Q: The target is a type II toxin-antitoxin system MqsR family toxin from Gammaproteobacteria.

Target sequence: MPYYSLETIHEVAKDENKIFLSRLAQRDASNLGYTKKDIAACLKELNNSNFINTQKYNRIVMDAYRISCQVSSGNRDDIYIKLKLTSEYKVVISLGSFHLSR

Starting nanobody, numbered sequentially: QVQLQESGGGLVQAGGSLRLSCTASGRSISPFGMGWFRQAPGKDREFVAAISGSGSYTDNAGSVKGRFTISRDNAKNTVYLQMNSLKPEDTAVYYCAAVVALRGPTVDNVLYWGQGTQVTVSS

Predicted structure:
Amino acid sequence: MPYYSLETIHEVAKDENKIFLSRLAQRDASNLGYTKKDIAACLKELNNSNFINTQKYNRIVMDAYRISCQVSSGNRDDIYIKLKLTSEYKVVISLGSFHLSR
Amino acid sequence: QVQLQESGGGLVQAGGSLRLSCTASGRSISPFGMGWFRQAPGKDREFVAAISGSGSYTDNAGSVKGRFTISRDNAKNTVYLQMNSLKPEDTAVYYCAAVVALRGPTVDNVLYWGQGTQVTVSS
Repeated sequence: MPYYSLETIHEVAKDENKIFLSRLAQRDASNLGYTKKDIAACLKELNNSNFINTQKYNRIVMDAYRISCQVSSGNRDDIYIKLKLTSEYKVVISLGSFHLSR
Repeated sequence: QVQLQESGGGLVQAGGSLRLSCTASGRSISPFGMGWFRQAPGKDREFVAAISGSGSYTDNAGSVKGRFTISRDNAKNTVYLQMNSLKPEDTAVYYCAAVVALRGPTVDNVLYWGQGTQVTVSS
């Protein structure tokens, strides 16, 4: 069972400007050819069957997922996503990871 | 952007029941998890119950498990807390909240707070 609400992830992912990537996640997504629009589409497809586990470090909680995503060039990749929902003022999706699943 | 207004609080004898309601305005709450928190005098605000946007998943704090039931009616933009078998230690101000987490959310997972409603359980 994910820690963060999948329904809220789907709602927030409708606006790609509310999706924030860590420096490493941005690098990995760019190297794979994913735009924010592609990432948003992938996040909107997340469901309970993609959920791996909840990871806790100090006071940070993240959910990990494995999902088949499609890049705009038509290829599908098996992607590892690690994310949280945060908001001090507005709700956003923060991605800690977006790379090939091994 | 979202205002949450609780109602249904009051005075009730131990062993009794009470139903709290929370109506949202400003936008639909259907894509958000919702929850109830409470704050007893001199204590920190604590988690009571949470429900997913669809209502398919719920979680309860251990101290209220089996006695309190959270539910929602998205058509009415409303969340409920049915409180049964009330005890004096349930006395608190109860707050409706929109939450981003569903498994034991903390105050750090709250997007919007309600105004609070007093529940007093007498011996």

A: All structures and effects on binding here are computed predictions, not measurements.

Q: What does R103F+L111Y do to the nanobody? In CDR3, R103 lies against target M1 and Y3 and hydrogen-bonds to T54 and the backbone of M1 and P2, while L111 rests on target S87.

A: It is predicted to destabilize the complex severely. No reliable binding pose emerges. Phenylalanine cannot make arginine's hydrogen bonds, but either mutation could be responsible.

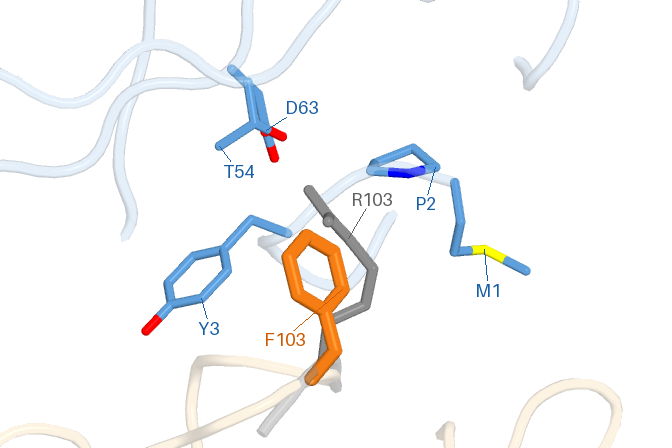
R103F beside target M1, P2, Y3, T54 and D63, with the old side chain gray, the new one orange and target residues blue. The close-ups each come from a single predicted structure, whose polar contacts are dashed; a bond that most other predictions lack is treated as absent in the text.

Q: And G104S+N109D? Both are in CDR3, where G104 grazes target Y3 and N109 presses against it with a hydrogen bond.

A: Predicted binding is stronger, and this variant becomes the parent sequence. Both positions keep their contacts, while binder V100 and the backbone of binder D108 now engage target S87. The loop may settle more closely, though neither mutation can be credited alone.

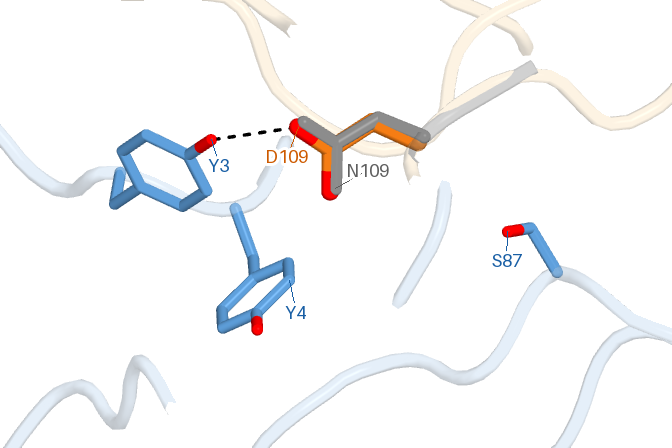
N109D with target Y3, Y4 and S87.

Q: What about G33A in CDR1, where the glycine only brushes target T8?

A: It is predicted to be tolerated, with essentially no change, and is not carried forward. Alanine lightly touches target S5 and T8, so a methyl group seems to fit without adding much.

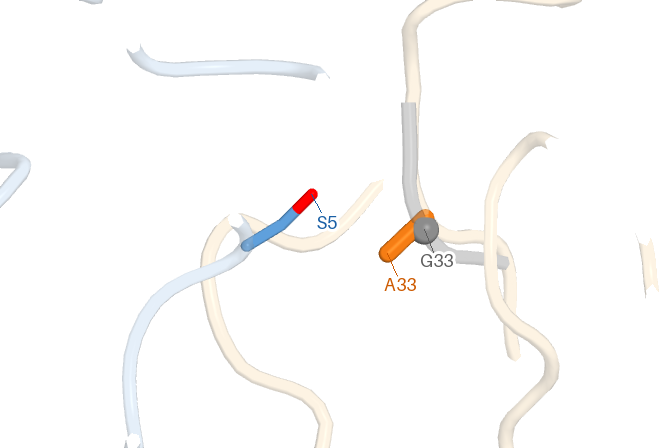
G33A next to target S5.

Q: G53, in CDR2, hydrogen-bonds through its backbone to target E7. How does G53S fare?

A: It is expected to be a much weaker binder. Serine hardly reaches E7, binder S54 loses its backbone bond to that residue, and binder P31 and F32 lose contacts with target T8. Even a small side chain probably disturbs the close approach to this helix.

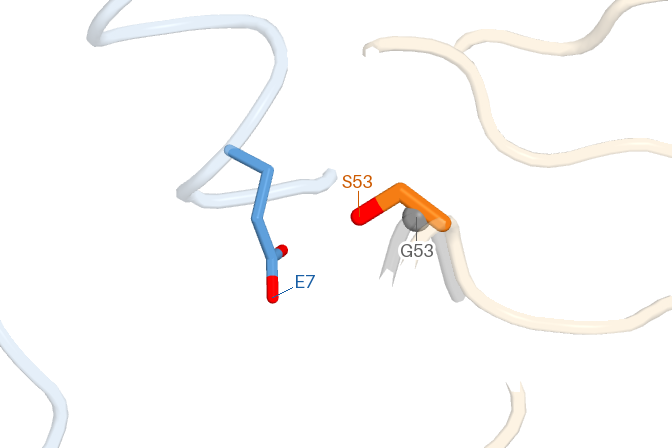
G53S next to target E7.

Q: What happens with G33D+G53D, replacing the glycines near target T8 and E7?

A: The pair is predicted to be highly damaging. The model cannot place the nanobody with confidence. Crowding and charge repulsion near target E7 are plausible causes, although the two aspartates are not tested separately.

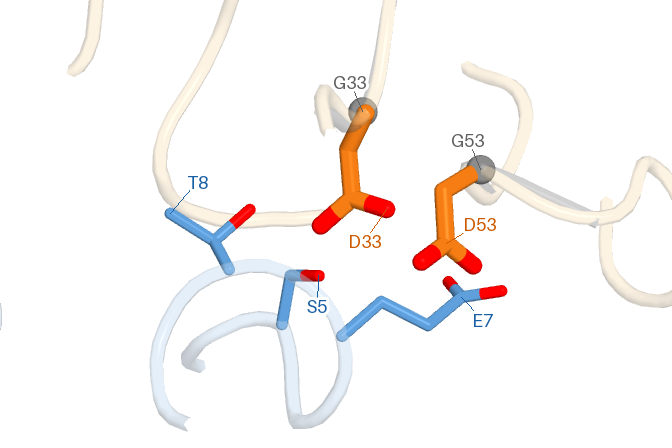
G33D+G53D laid onto the parent's pose, with target S5, E7 and T8.

Q: What of P31Y+R103Y? P31, in CDR1, makes backbone hydrogen bonds with target T8 and leans on E11, while R103 holds target M1, Y3 and T54.

A: This is predicted to impair binding greatly. Y31 keeps most of proline's contacts, but Y103 retains only its packing against target Y3, and binder S54 loses a hydrogen bond to target E7. New contacts with target Y89 and M1 apparently do not compensate. Losing arginine's bonds is a likely contributor, though not an isolated one.

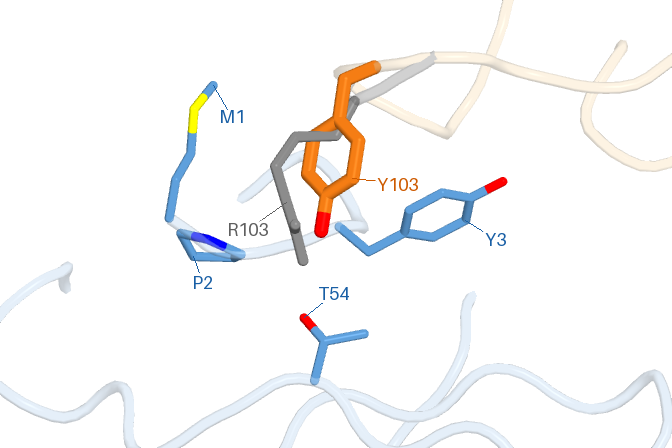
R103Y with target M1, P2, Y3 and T54.

Q: And P31H+S52T? P31 sits against target T8 and E11, and S52, in CDR2, skims target E7.

A: Predicted binding is far weaker. H31 loses the backbone-to-backbone bond with T8, while T52 still only skims E7. Binder R27 gives up its salt bridge to E11, and binder F32 leaves T8. Added bulk at either position may shift CDR1 along the helix.

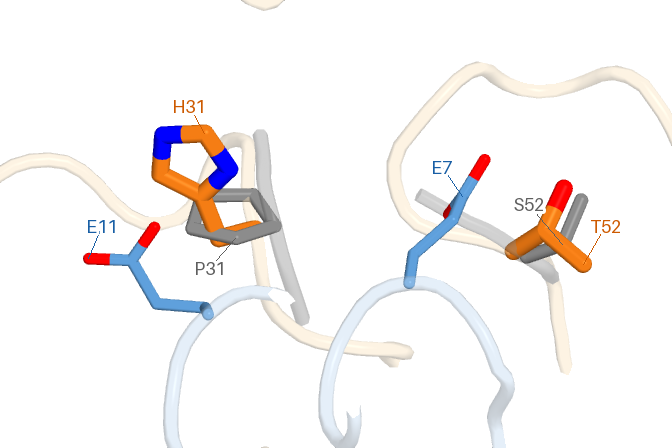
P31H+S52T with target E7 and E11.

Q: R103E reverses the charge on the residue that contacts target M1, Y3 and T54. What follows?

A: On its own, it is predicted to destabilize the complex drastically. No dependable pose is found. Glutamate is shorter and cannot donate hydrogen bonds as arginine does, and a need for that long donor would fit the other replacements here too.

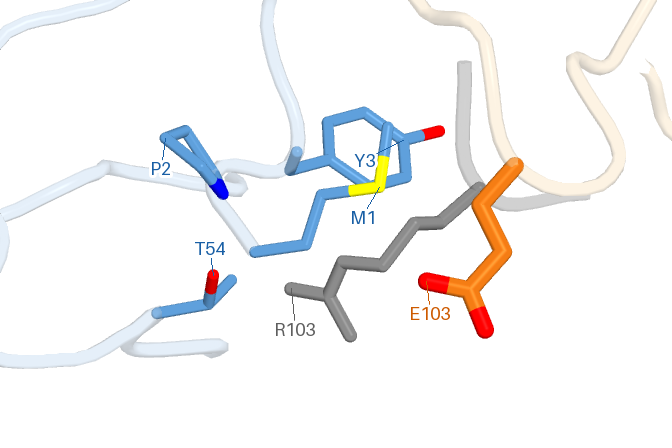
R103E with target M1, P2, Y3 and T54.

Q: What about V100A+R103P? In CDR3, V100 nestles against target Y4, L85 and S87 and pairs its backbone with S5, while R103 spans target M1, Y3 and T54.

A: The variant is expected to be a far weaker binder. Its placement is uncertain. Alanine offers less hydrophobic surface, and proline removes arginine's bonds while constraining the loop, but their shares cannot be separated.

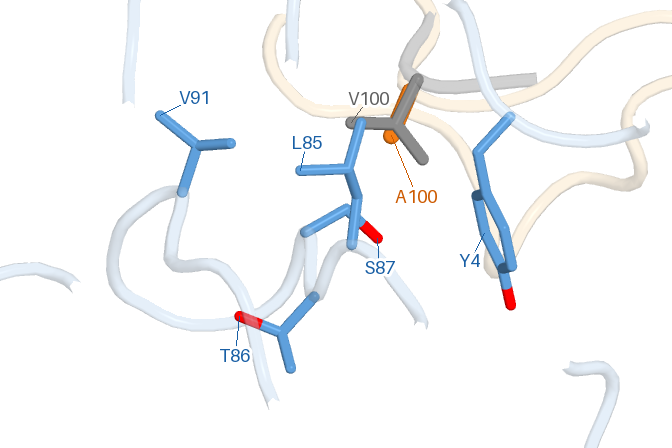
V100A laid onto the parent's pose, with target Y4, L85, T86, S87 and V91.

Q: L111, in CDR3, lies against target S87 and V91. What does L111S do?

A: It is predicted to improve binding greatly, and joins G104S+N109D in the parent sequence. Serine hydrogen-bonds to the S87 backbone and to target Y89, which it also lies against. Binder F32 gains target E11 and Y89, and binder V100 gains target T86, although binder D108 loses its bond to S87. A small hydroxyl side chain probably satisfies these polar groups and lets its neighbors move closer.

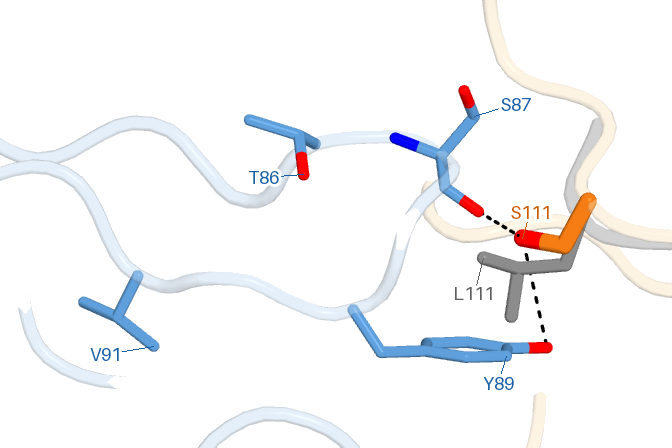
L111S with target T86, S87, Y89 and V91.

Q: How does A101Y fare, given that this CDR3 alanine sits against target Y3?

A: It is predicted to be very damaging. Tyrosine hydrogen-bonds to Y3 and touches target Y4 as well, but binder V100 loses Y4, and the backbone bonds from binder V100 to target S5 and binder L102 to Y3 disappear. The ring likely pries apart backbones whose pairing matters more than its new contacts.

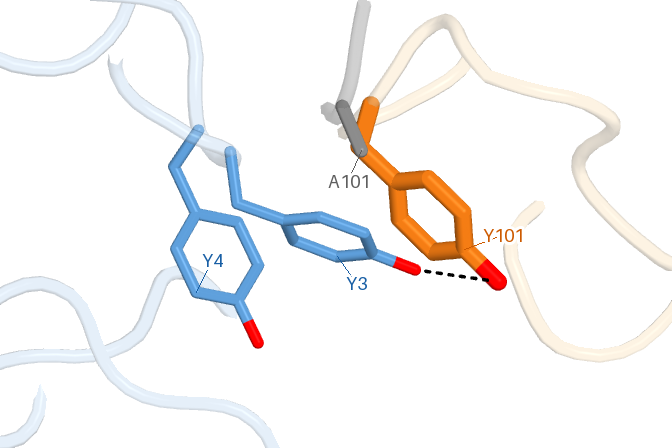
A101Y with target Y3 and Y4.

Q: And P31V, replacing the proline that contacts target T8 and E11?

A: Predicted binding is about the same, so the parent sequence keeps proline. Valine still touches E11 and hydrogen-bonds to T8, though the backbone-to-backbone bond goes, as does binder F32's contact with E11. Those interactions seem dispensable when the replacement is compact.

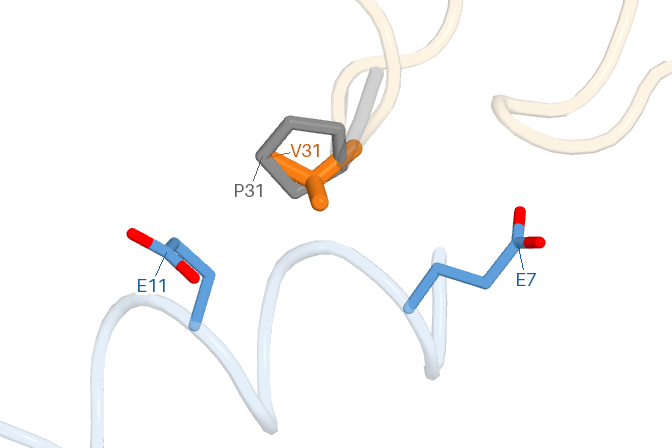
P31V with target E7 and E11.

Q: What about D108E+D109I in CDR3? D108 is now only marginally in contact with target S87, while D109 lies against target Y3 and hydrogen-bonds to it.

A: This is expected to be a weaker binder. E108 stays peripheral, I109 only brushes Y3 and S87, and binder V100 loses S87. Isoleucine cannot supply the hydrogen bond that asparagine and aspartate both make, which may explain the decline, though E108 could contribute.

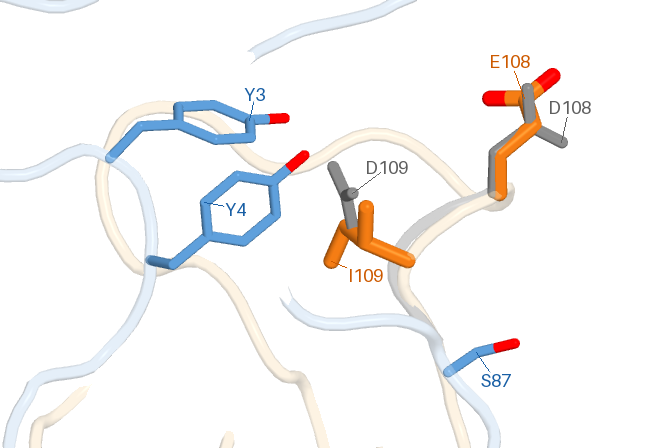
D108E+D109I with target Y3, Y4 and S87.

Q: Y57, in CDR2, rests on target M1, and A101 on target Y3. What comes of Y57W+A101F?

A: It is predicted to impair binding severely. There is no trustworthy pose to inspect. A ring at 101 may again obstruct backbone pairing, while the effect of tryptophan alone is unknown.

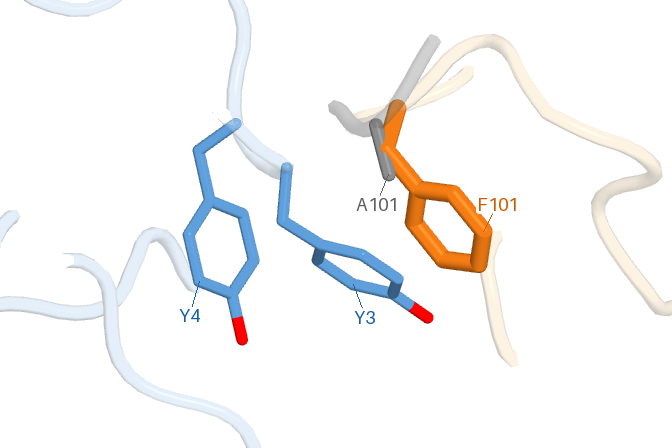
A101F with target Y3 and Y4.

Q: And D108E+S111L? D108 grazes target S87, and S111 hydrogen-bonds to the S87 backbone and target Y89.

A: Predicted binding is much weaker. E108 gains a salt bridge to target R59 and a backbone bond to S87, but leucine returns to S87 and target V91 without serine's hydrogen bonds. The contacts that binder F32 and V100 gained with serine vanish too. This mirrors L111S, suggesting that the salt bridge cannot make up for the serine.

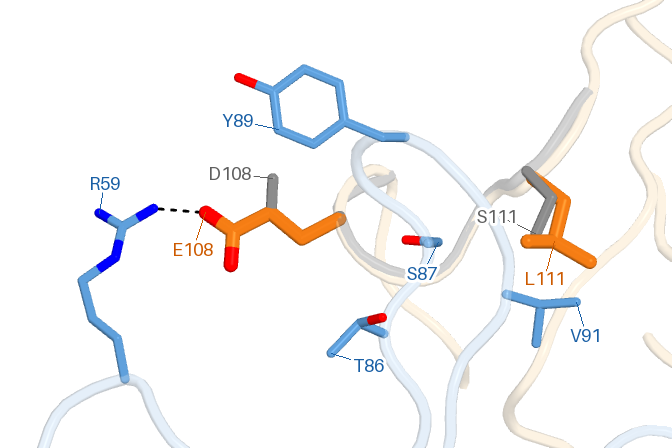
D108E+S111L with target R59, T86, S87, Y89 and V91.

Q: L102, in CDR3, touches target M1 and S5 and pairs its backbone with Y3. What does L102G do?

A: It is predicted to destabilize the complex. The backbone bond survives, but the M1 and S5 contacts go, and binder V100 loses target S87. Leucine probably both covers this surface and steadies the loop.

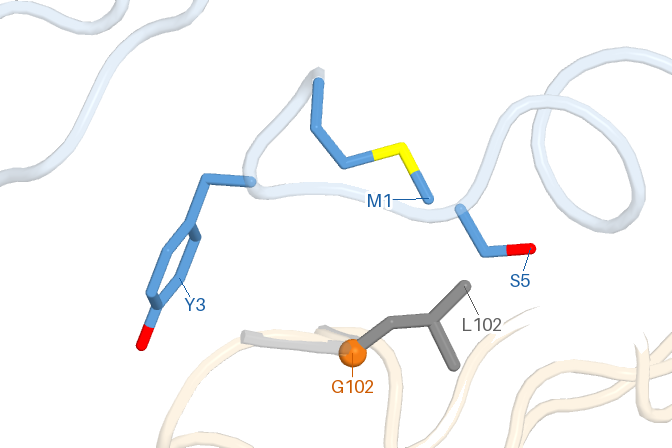
L102G with target M1, Y3 and S5.

Q: Which design is best overall?

A: The one carrying G104S+N109D+L111S, which is expected to be a much stronger binder than the starting nanobody and has a confidently predicted interface.

Final sequence: QVQLQESGGGLVQAGGSLRLSCTASGRSISPFGMGWFRQAPGKDREFVAAISGSGSYTDNAGSVKGRFTISRDNAKNTVYLQMNSLKPEDTAVYYCAAVVALRSPTVDDVSYWGQGTQVTVSS

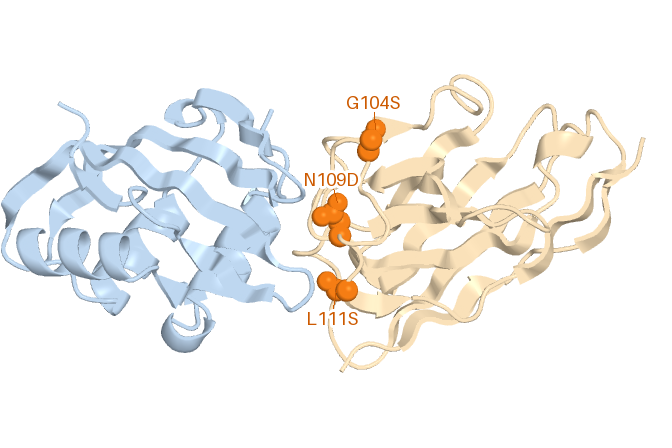
The final complex, with the target pale blue, the binder pale orange and side chains that differ from the start as orange spheres.

Q: What does this target want from a binder?

A: The predictions favor a CDR3 whose backbone pairs with the target's N-terminal stretch at Y3 and S5. That goes with hydrophobic side chains at binder positions 100 and 102, a small one at 101, and arginine at 103 to reach target M1 and T54. They also favor a hydrogen-bonding residue at 109 for target Y3, and serine at 111 for target S87 and Y89.

Against the target helix bearing E7, T8 and E11, the modelled preference is for glycine at binder position 53, with S54 bonding to E7 and F32 covering T8 and E11. Proline or valine serves at 31, and glycine or alanine at 33.

The predictions argue against replacing binder R103 or G53, putting a ring at 101, stripping the side chain from 102, or restoring leucine at 111. New side-chain contacts appear to be a poor trade when they cost the CDR3 backbone pairing.